Q: How does a binder grip a run of strands where oily side chains lie among charged ones? It must cover the former without stranding the latter away from water. The site belongs to an archaeal protein containing the guanine nucleotide exchange domain of translation elongation factor EF1B beta/delta.

The target, possibly a single domain: MPQSGSSIHLPRMPVPRSLKGGIHMGEVIVKYKVMLESDSMNRIDDVCKEIDSMDKEIGAVQFVEKKPLAFGLMFIEVTAIIQDGEEFENPLGKFEDLVKSFEGVTEIETLEMGRL

The starting nanobody: QVQLVESGGGSVQPGESLRLSCQASGRLSDFDLLAWYRQAPGKQRELVARIFSNGSTDYGDSAWGRFTISRDNTRNTVYLQMTSLNVEDTAVYYCNGVKSRSGGSGRFDIYWGRGTQVTVSS

Predicted structure:
Amino acid sequence: MPQSGSSIHLPRMPVPRSLKGGIHMGEVIVKYKVMLESDSMNRIDDVCKEIDSMDKEIGAVQFVEKKPLAFGLMFIEVTAIIQDGEEFENPLGKFEDLVKSFEGVTEIETLEMGRL
Amino acid sequence: QVQLVESGGGSVQPGESLRLSCQASGRLSDFDLLAWYRQAPGKQRELVARIFSNGSTDYGDSAWGRFTISRDNTRNTVYLQMTSLNVEDTAVYYCNGVKSRSGGSGRFDIYWGRGTQVTVSS
């Protein structure tokens, strides 16, 4: 029987965040695949640094890893923890847009996602 | 079907140390990250510490400089070493684990333990 993320008063779940006045705070962990233009591979280390240096209010990047794609091309795998509550407008989209703004980046794709 | 079971909680006096353990029923090395959270009565759950598969760590503000997360993959156990405890550290401490799913499903599997009580009283 699988463990589930429900009920804080037992049997199996942590206490959910208390809601008072309608504010809900949450963390989302996301793993992204970041693609570069094939003729921009020389920028891959700089893009990793730009991602690693992102404003933590937009998203707390936990680690960044280069991985092989095909024919000598690489992509970047990013794990980030992003705050997603009622007061945040499109927090995942803001993170993604910032990453896409780095020179040479063509695409960002969600590989994995979970609410903490 | 992974289970996470916390142990090591108890009552201590201010200034004392305590080590929490979280044992996984599956292989600890399969987790992308493992973490400790805590929740005091009437408060929101907060991060205490995280450890990622590559060994890097992240600490919540309340734990900085006093607590250390570590893991032992051979014992399938993650630890939280707590030092210089004070009454504000009184809470239920929860173990958390996050795994990528096999087969590229696009979702993490998220596991929580039932918690262990830590009480610091003068």

A: Every structure and binding effect here is computed, not measured. Swaps are always in the binder, and numbering runs sequentially along each chain, without an antibody scheme.

Q: Asn96 in CDR3 grazes target Leu116. Does tryptophan in its place bring stronger binding?

A: No, predicted binding weakens. No reliable pose emerges, perhaps because the large ring lacks room.

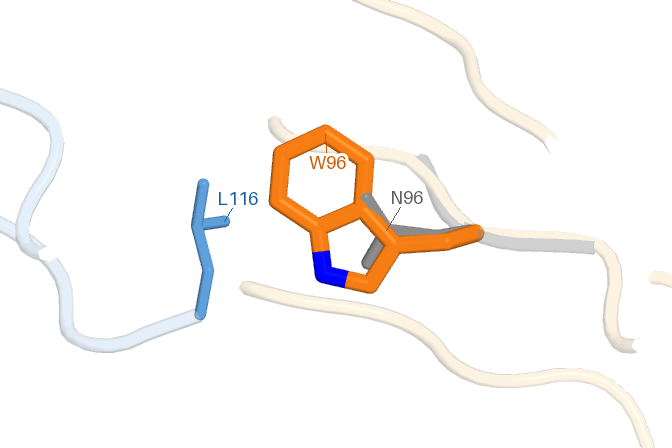
Tryptophan in place of Asn96 near target Leu116, with the old side chain gray, the new orange and target residues blue. Here and below, any dashes link polar atoms that lie close in one sampled model; the text goes by what most predictions agree on, which may be fewer bonds.

Q: Ser56 in CDR2 has no lasting target contact. Does threonine in its place leave binding intact?

A: Yes, essentially untouched in the prediction. The pose shifts, threonine brushes target Gln62, and binder Gln44 meets target His24, but the swap is not kept.

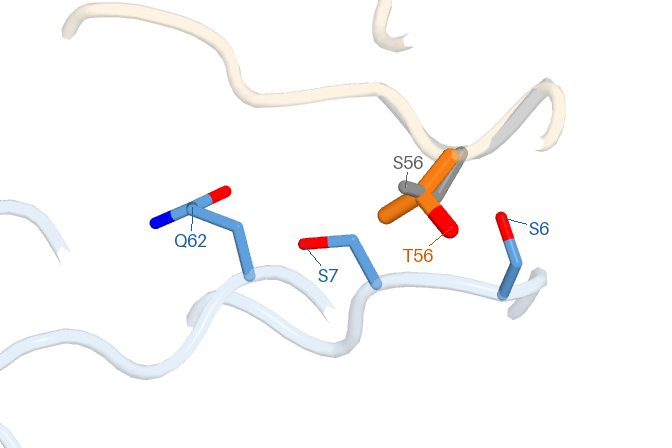
Threonine in place of Ser56, with target Ser6, Ser7 and Gln62.

Q: Leu33 in CDR1 grazes target Ile29, and Ser100 in CDR3 hydrogen-bonds to target Lys31. Are valine in place of Leu33 and arginine in place of Ser100 together likely to strengthen binding?

A: No, they are predicted to weaken it. Without a dependable pose, the contacts cannot say why.

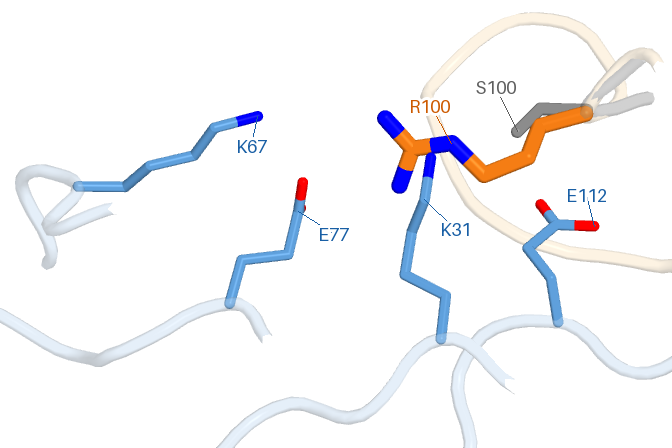
Arginine in place of Ser100, with target Lys31, Lys67, Glu77 and Glu112.

Q: How does arginine in place of Ser100 alone, removing that hydroxyl, alter the interaction?

A: It leaves the predicted strength unaltered. Arginine reaches target Phe63 and pairs with target Glu65, while binder Asp32 loses its salt bridge to target Lys31. Gains and losses may cancel, which implicates valine, or the combination, in the previous variant.

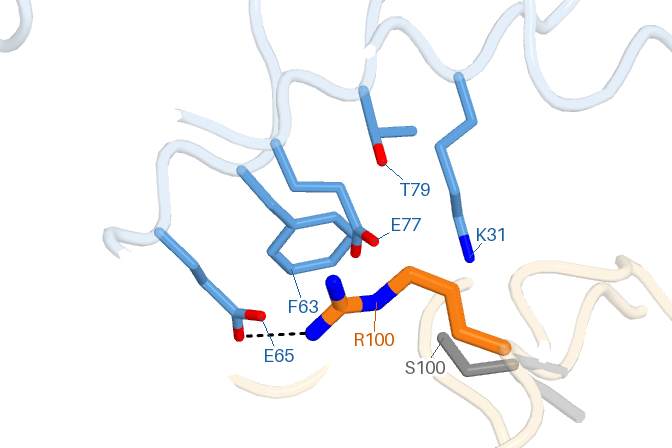
Arginine in place of Ser100, with target Lys31, Phe63 and Glu65.

Q: Gly106 in CDR3 shares a backbone hydrogen bond with target Met113. Does methionine in its place bring stronger binding?

A: No, modelled binding matches the starting design. The bond survives, plausibly because it needs no particular side chain.

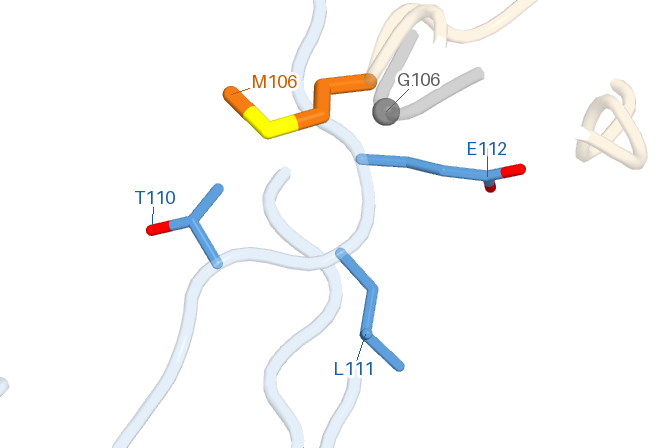
Methionine in place of Gly106, with target Thr110, Leu111 and Glu112.

Q: Leu33 grazes target Ile29, and Arg107 in CDR3 skims target Glu112 and Met113. Do methionine in place of Leu33 and lysine in place of Arg107 leave binding intact?

A: Yes, and they improve it in the prediction, so both carry forward. Methionine rests against target Ile29 and Leu116, while lysine keeps arginine's light contacts. Better hydrophobic packing is a plausible reason, though neither swap is isolated.

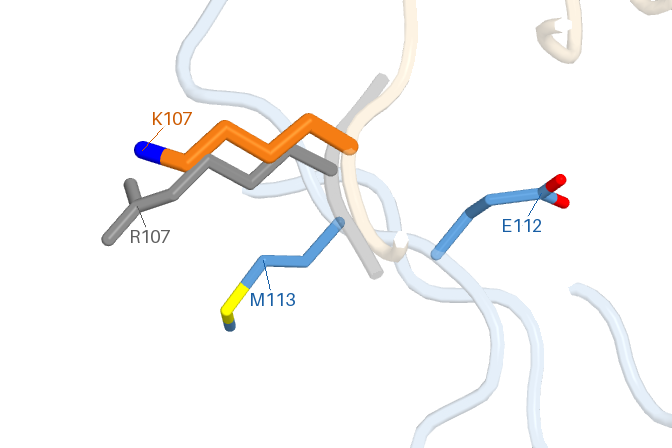
Lysine in place of Arg107, with target Glu112 and Met113.

Q: Arg50 in CDR2 forms a salt bridge with target Glu27 and lies against target Ile81. Is isoleucine in its place likely to strengthen binding?

A: No, predicted binding falls far below the best design so far, with no trustworthy pose. Isoleucine probably lacks the reach and polarity for this partly charged spot.

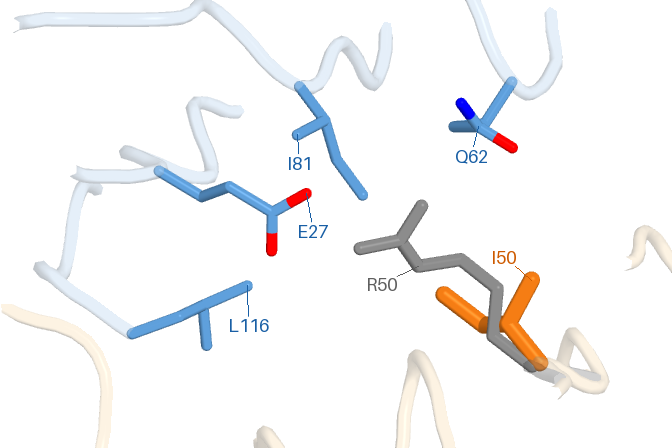
Isoleucine in place of Arg50, with target Glu27 and Ile81.

Q: How does histidine in place of Gly106, the backbone partner of target Met113, alter the interaction?

A: Its computed strength is about the same. Histidine keeps that bond and adds one to the backbone of target Leu111, perhaps offset by binder Phe108 leaving target Gly114.

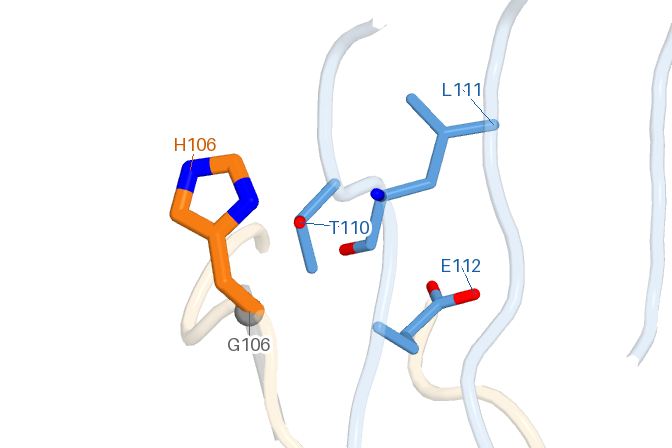
Histidine in place of Gly106, with target Thr110, Leu111 and Glu112.

Q: Ile110 in CDR3 sits against target Leu116. Does arginine in its place bring stronger binding?

A: No, predicted binding weakens sharply. The pose is uncertain, but a charged group probably suits that oily neighbor poorly.

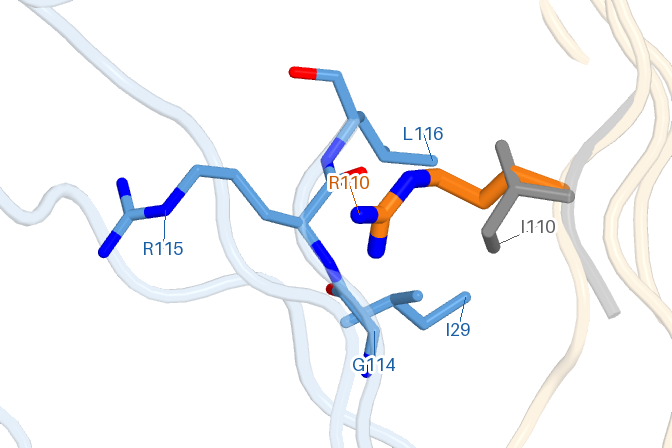
Arginine in place of Ile110, with target Ile29, Arg115 and Leu116.

Q: Val98 in CDR3 leans on target Ile29. Does leucine in its place leave binding intact?

A: No, it severely impairs modelled binding and leaves no reliable pose. Both residues are hydrophobic, so size or shape is the likely problem.

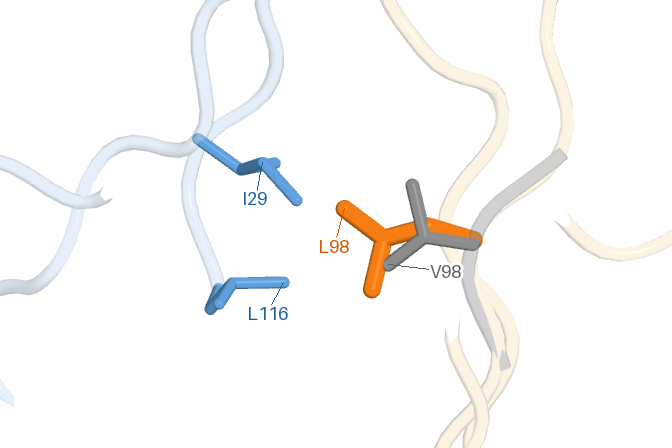
Leucine in place of Val98, with target Ile29 and Leu116.

Q: Phe52 in CDR2 rests on target Gln62. Is asparagine in its place likely to strengthen binding?

A: Yes, the prediction improves, and the swap is kept. Asparagine hydrogen-bonds to target Gln62 and, with binder Asp32 and Met33, closes around target Phe63. This apparently outweighs what the shifted pose costs: the salt bridges of binder Asp32 and Arg50, and the backbone bond from binder Phe108 to target Met113.

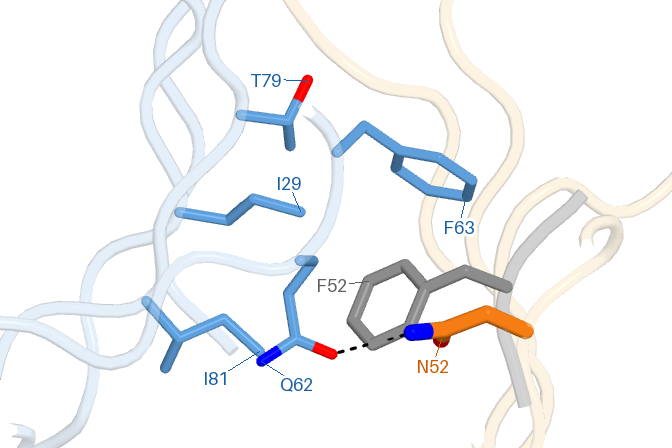
Asparagine in place of Phe52, with target Gln62 and Phe63.

Q: Phe108 in CDR3 covers target Ile29, Val30, Lys31, Glu112 and Met113. How does lysine in its place alter the interaction?

A: The predicted interaction is greatly diminished, with no convincing pose. A thin, charged chain presumably cannot replace a broad ring spanning two strands.

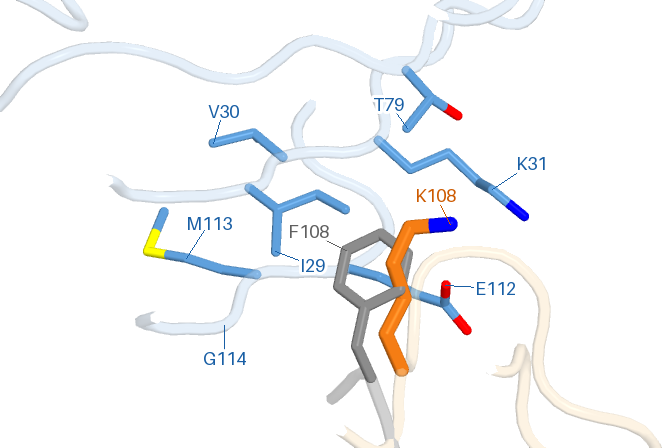
Lysine in place of Phe108, with target Ile29, Val30, Lys31, Glu112 and Met113.

Q: Ser105 in CDR3 brushes target Glu112. Does arginine in its place bring stronger binding?

A: No, computed binding matches the best design so far. Although binder Phe108 regains its backbone bond, arginine only skims target Leu111 and Glu112, forming no salt bridge.

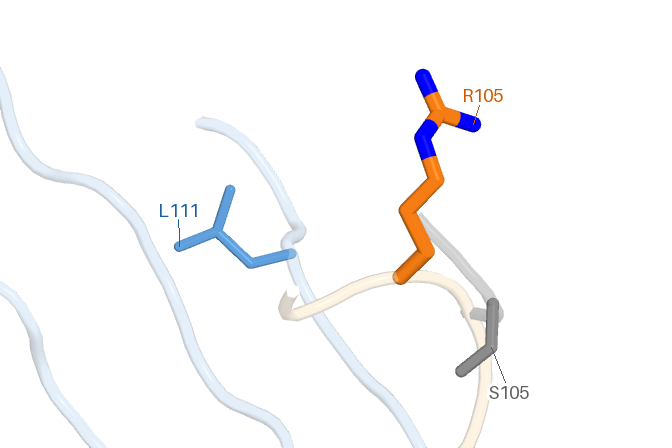
Arginine in place of Ser105, with target Leu111.

Q: Arg101 in CDR3 hydrogen-bonds through its backbone to target Glu112. Does glutamine in its place leave binding intact?

A: Yes, predicted binding is essentially untouched. The bond persists, suggesting that the charge matters little here.

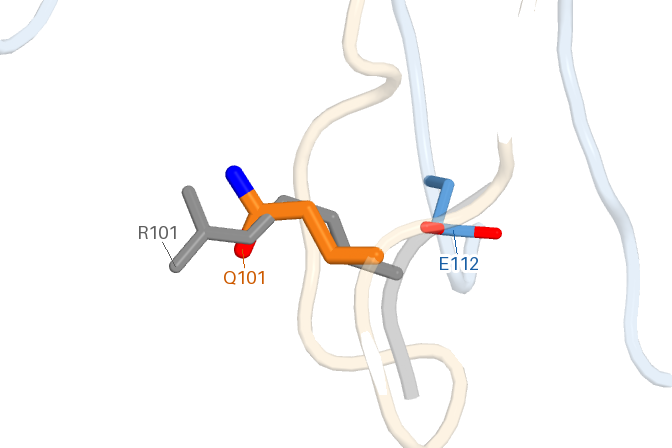
Glutamine in place of Arg101, with target Glu112.

Q: Gly103 in CDR3 makes no consistent target contact. Is aspartate in its place likely to strengthen binding?

A: Yes, stronger binding is predicted, and the swap carries forward. Aspartate merely grazes target Glu112, which does not explain the gain. However, the backbone of binder Ser102 now bonds to that glutamate, so the loop may sit more favorably.

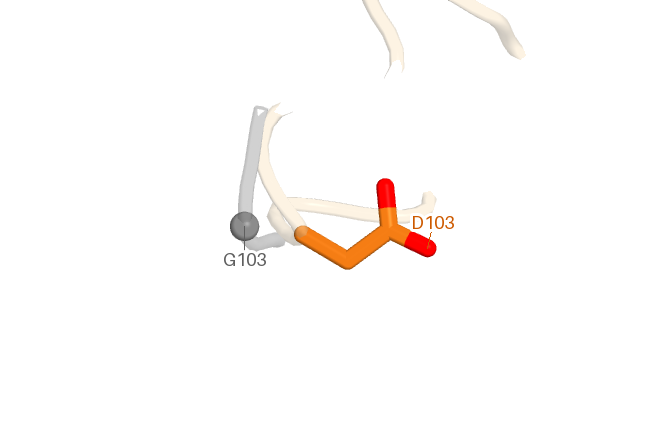
Aspartate in place of Gly103, with no target residue near enough to draw.

Q: Leu28 in CDR1 has no regular target contact, and Lys107 skims target Glu112 and Met113. How do isoleucine in place of Leu28 and glutamate in place of Lys107 alter the interaction?

A: They leave its modelled strength unaltered. Neither position changes its contacts despite the charge reversal, so both seem peripheral.

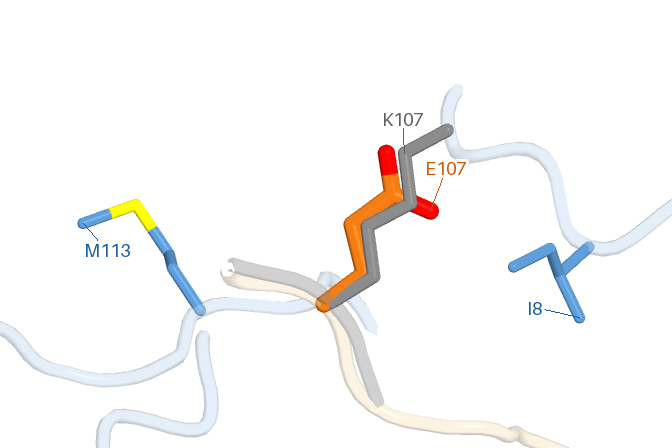
Glutamate in place of Lys107, with target Ile8 and Met113.

Q: Gly106 still bonds to the backbone of target Met113. Does glutamate in its place bring stronger binding?

A: No, predicted binding is far weaker. The bond remains and glutamate lies against target Leu111, but binder Met33 loses target Phe63. Since earlier designs tolerate methionine and histidine here, negative charge near target Glu112 is a likelier cause than bulk.

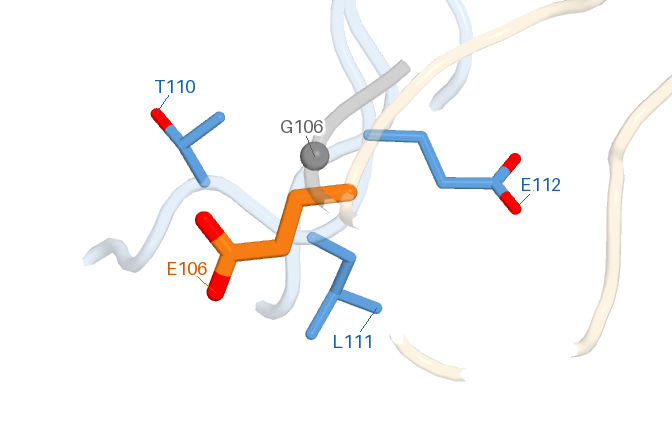
Glutamate in place of Gly106, with target Thr110, Leu111 and Glu112.

Q: Does leucine in place of Phe108, the ring spanning two target strands, leave binding intact?

A: No, it greatly impairs computed binding. Leucine retains target Ile29, Lys31 and Glu112 but not Val30 or Met113, and binder Ser100 and Ser102 lose their bonds to target Glu112. Hydrophobicity alone appears insufficient.

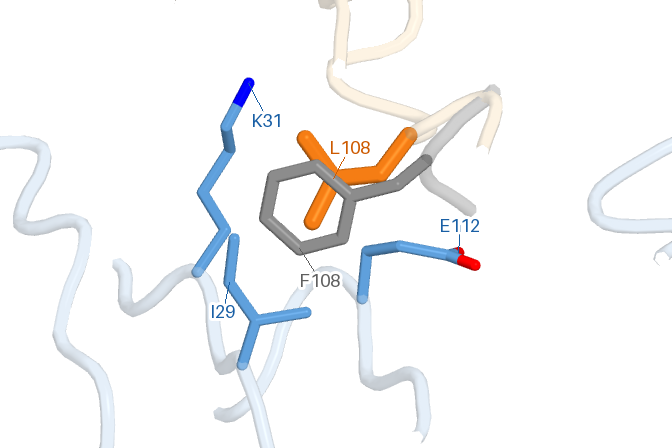
Leucine in place of Phe108, with target Ile29, Lys31 and Glu112.

Q: Which design is best overall?

A: The one carrying Met33, Asn52, Asp103 and Lys107. It is predicted to bind far better than the starting nanobody, with a confidently modelled interface.

Its sequence: QVQLVESGGGSVQPGESLRLSCQASGRLSDFDMLAWYRQAPGKQRELVARINSNGSTDYGDSAWGRFTISRDNTRNTVYLQMTSLNVEDTAVYYCNGVKSRSDGSGKFDIYWGRGTQVTVSS

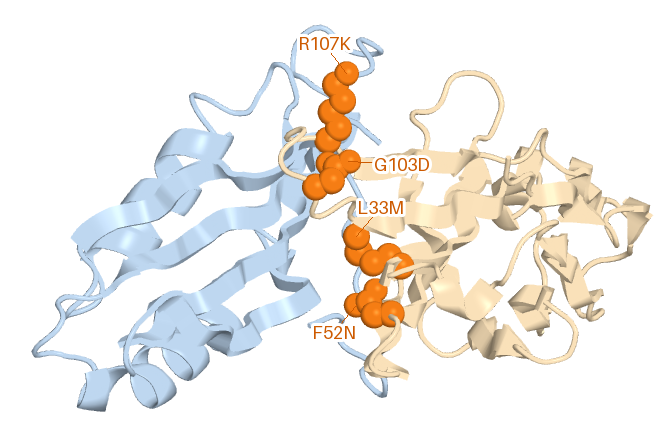
The whole final complex, with the target pale blue, the binder pale orange and the changed side chains as orange spheres.

Q: What does this target want from a binder?

A: The predictions favor a closely fitted hydrophobic center: an aromatic ring at binder position 108, isoleucine at 110 against target Leu116, compact valine at 98, and probably methionine at 33 over target Ile29.

Around it they favor polar binder residues: a small amide at 52 for target Gln62, long arginine at 50 beside target Ile81, and aspartate at 103, in a loop that hydrogen-bonds to target Lys31, Glu112 and Met113. Glycine suffices at binder position 106.

They disfavor losing the binder's ring at 108, adding bulk at 96 or 98, and placing a short oily side chain at 50, a positive charge at 110 or a negative one at 106.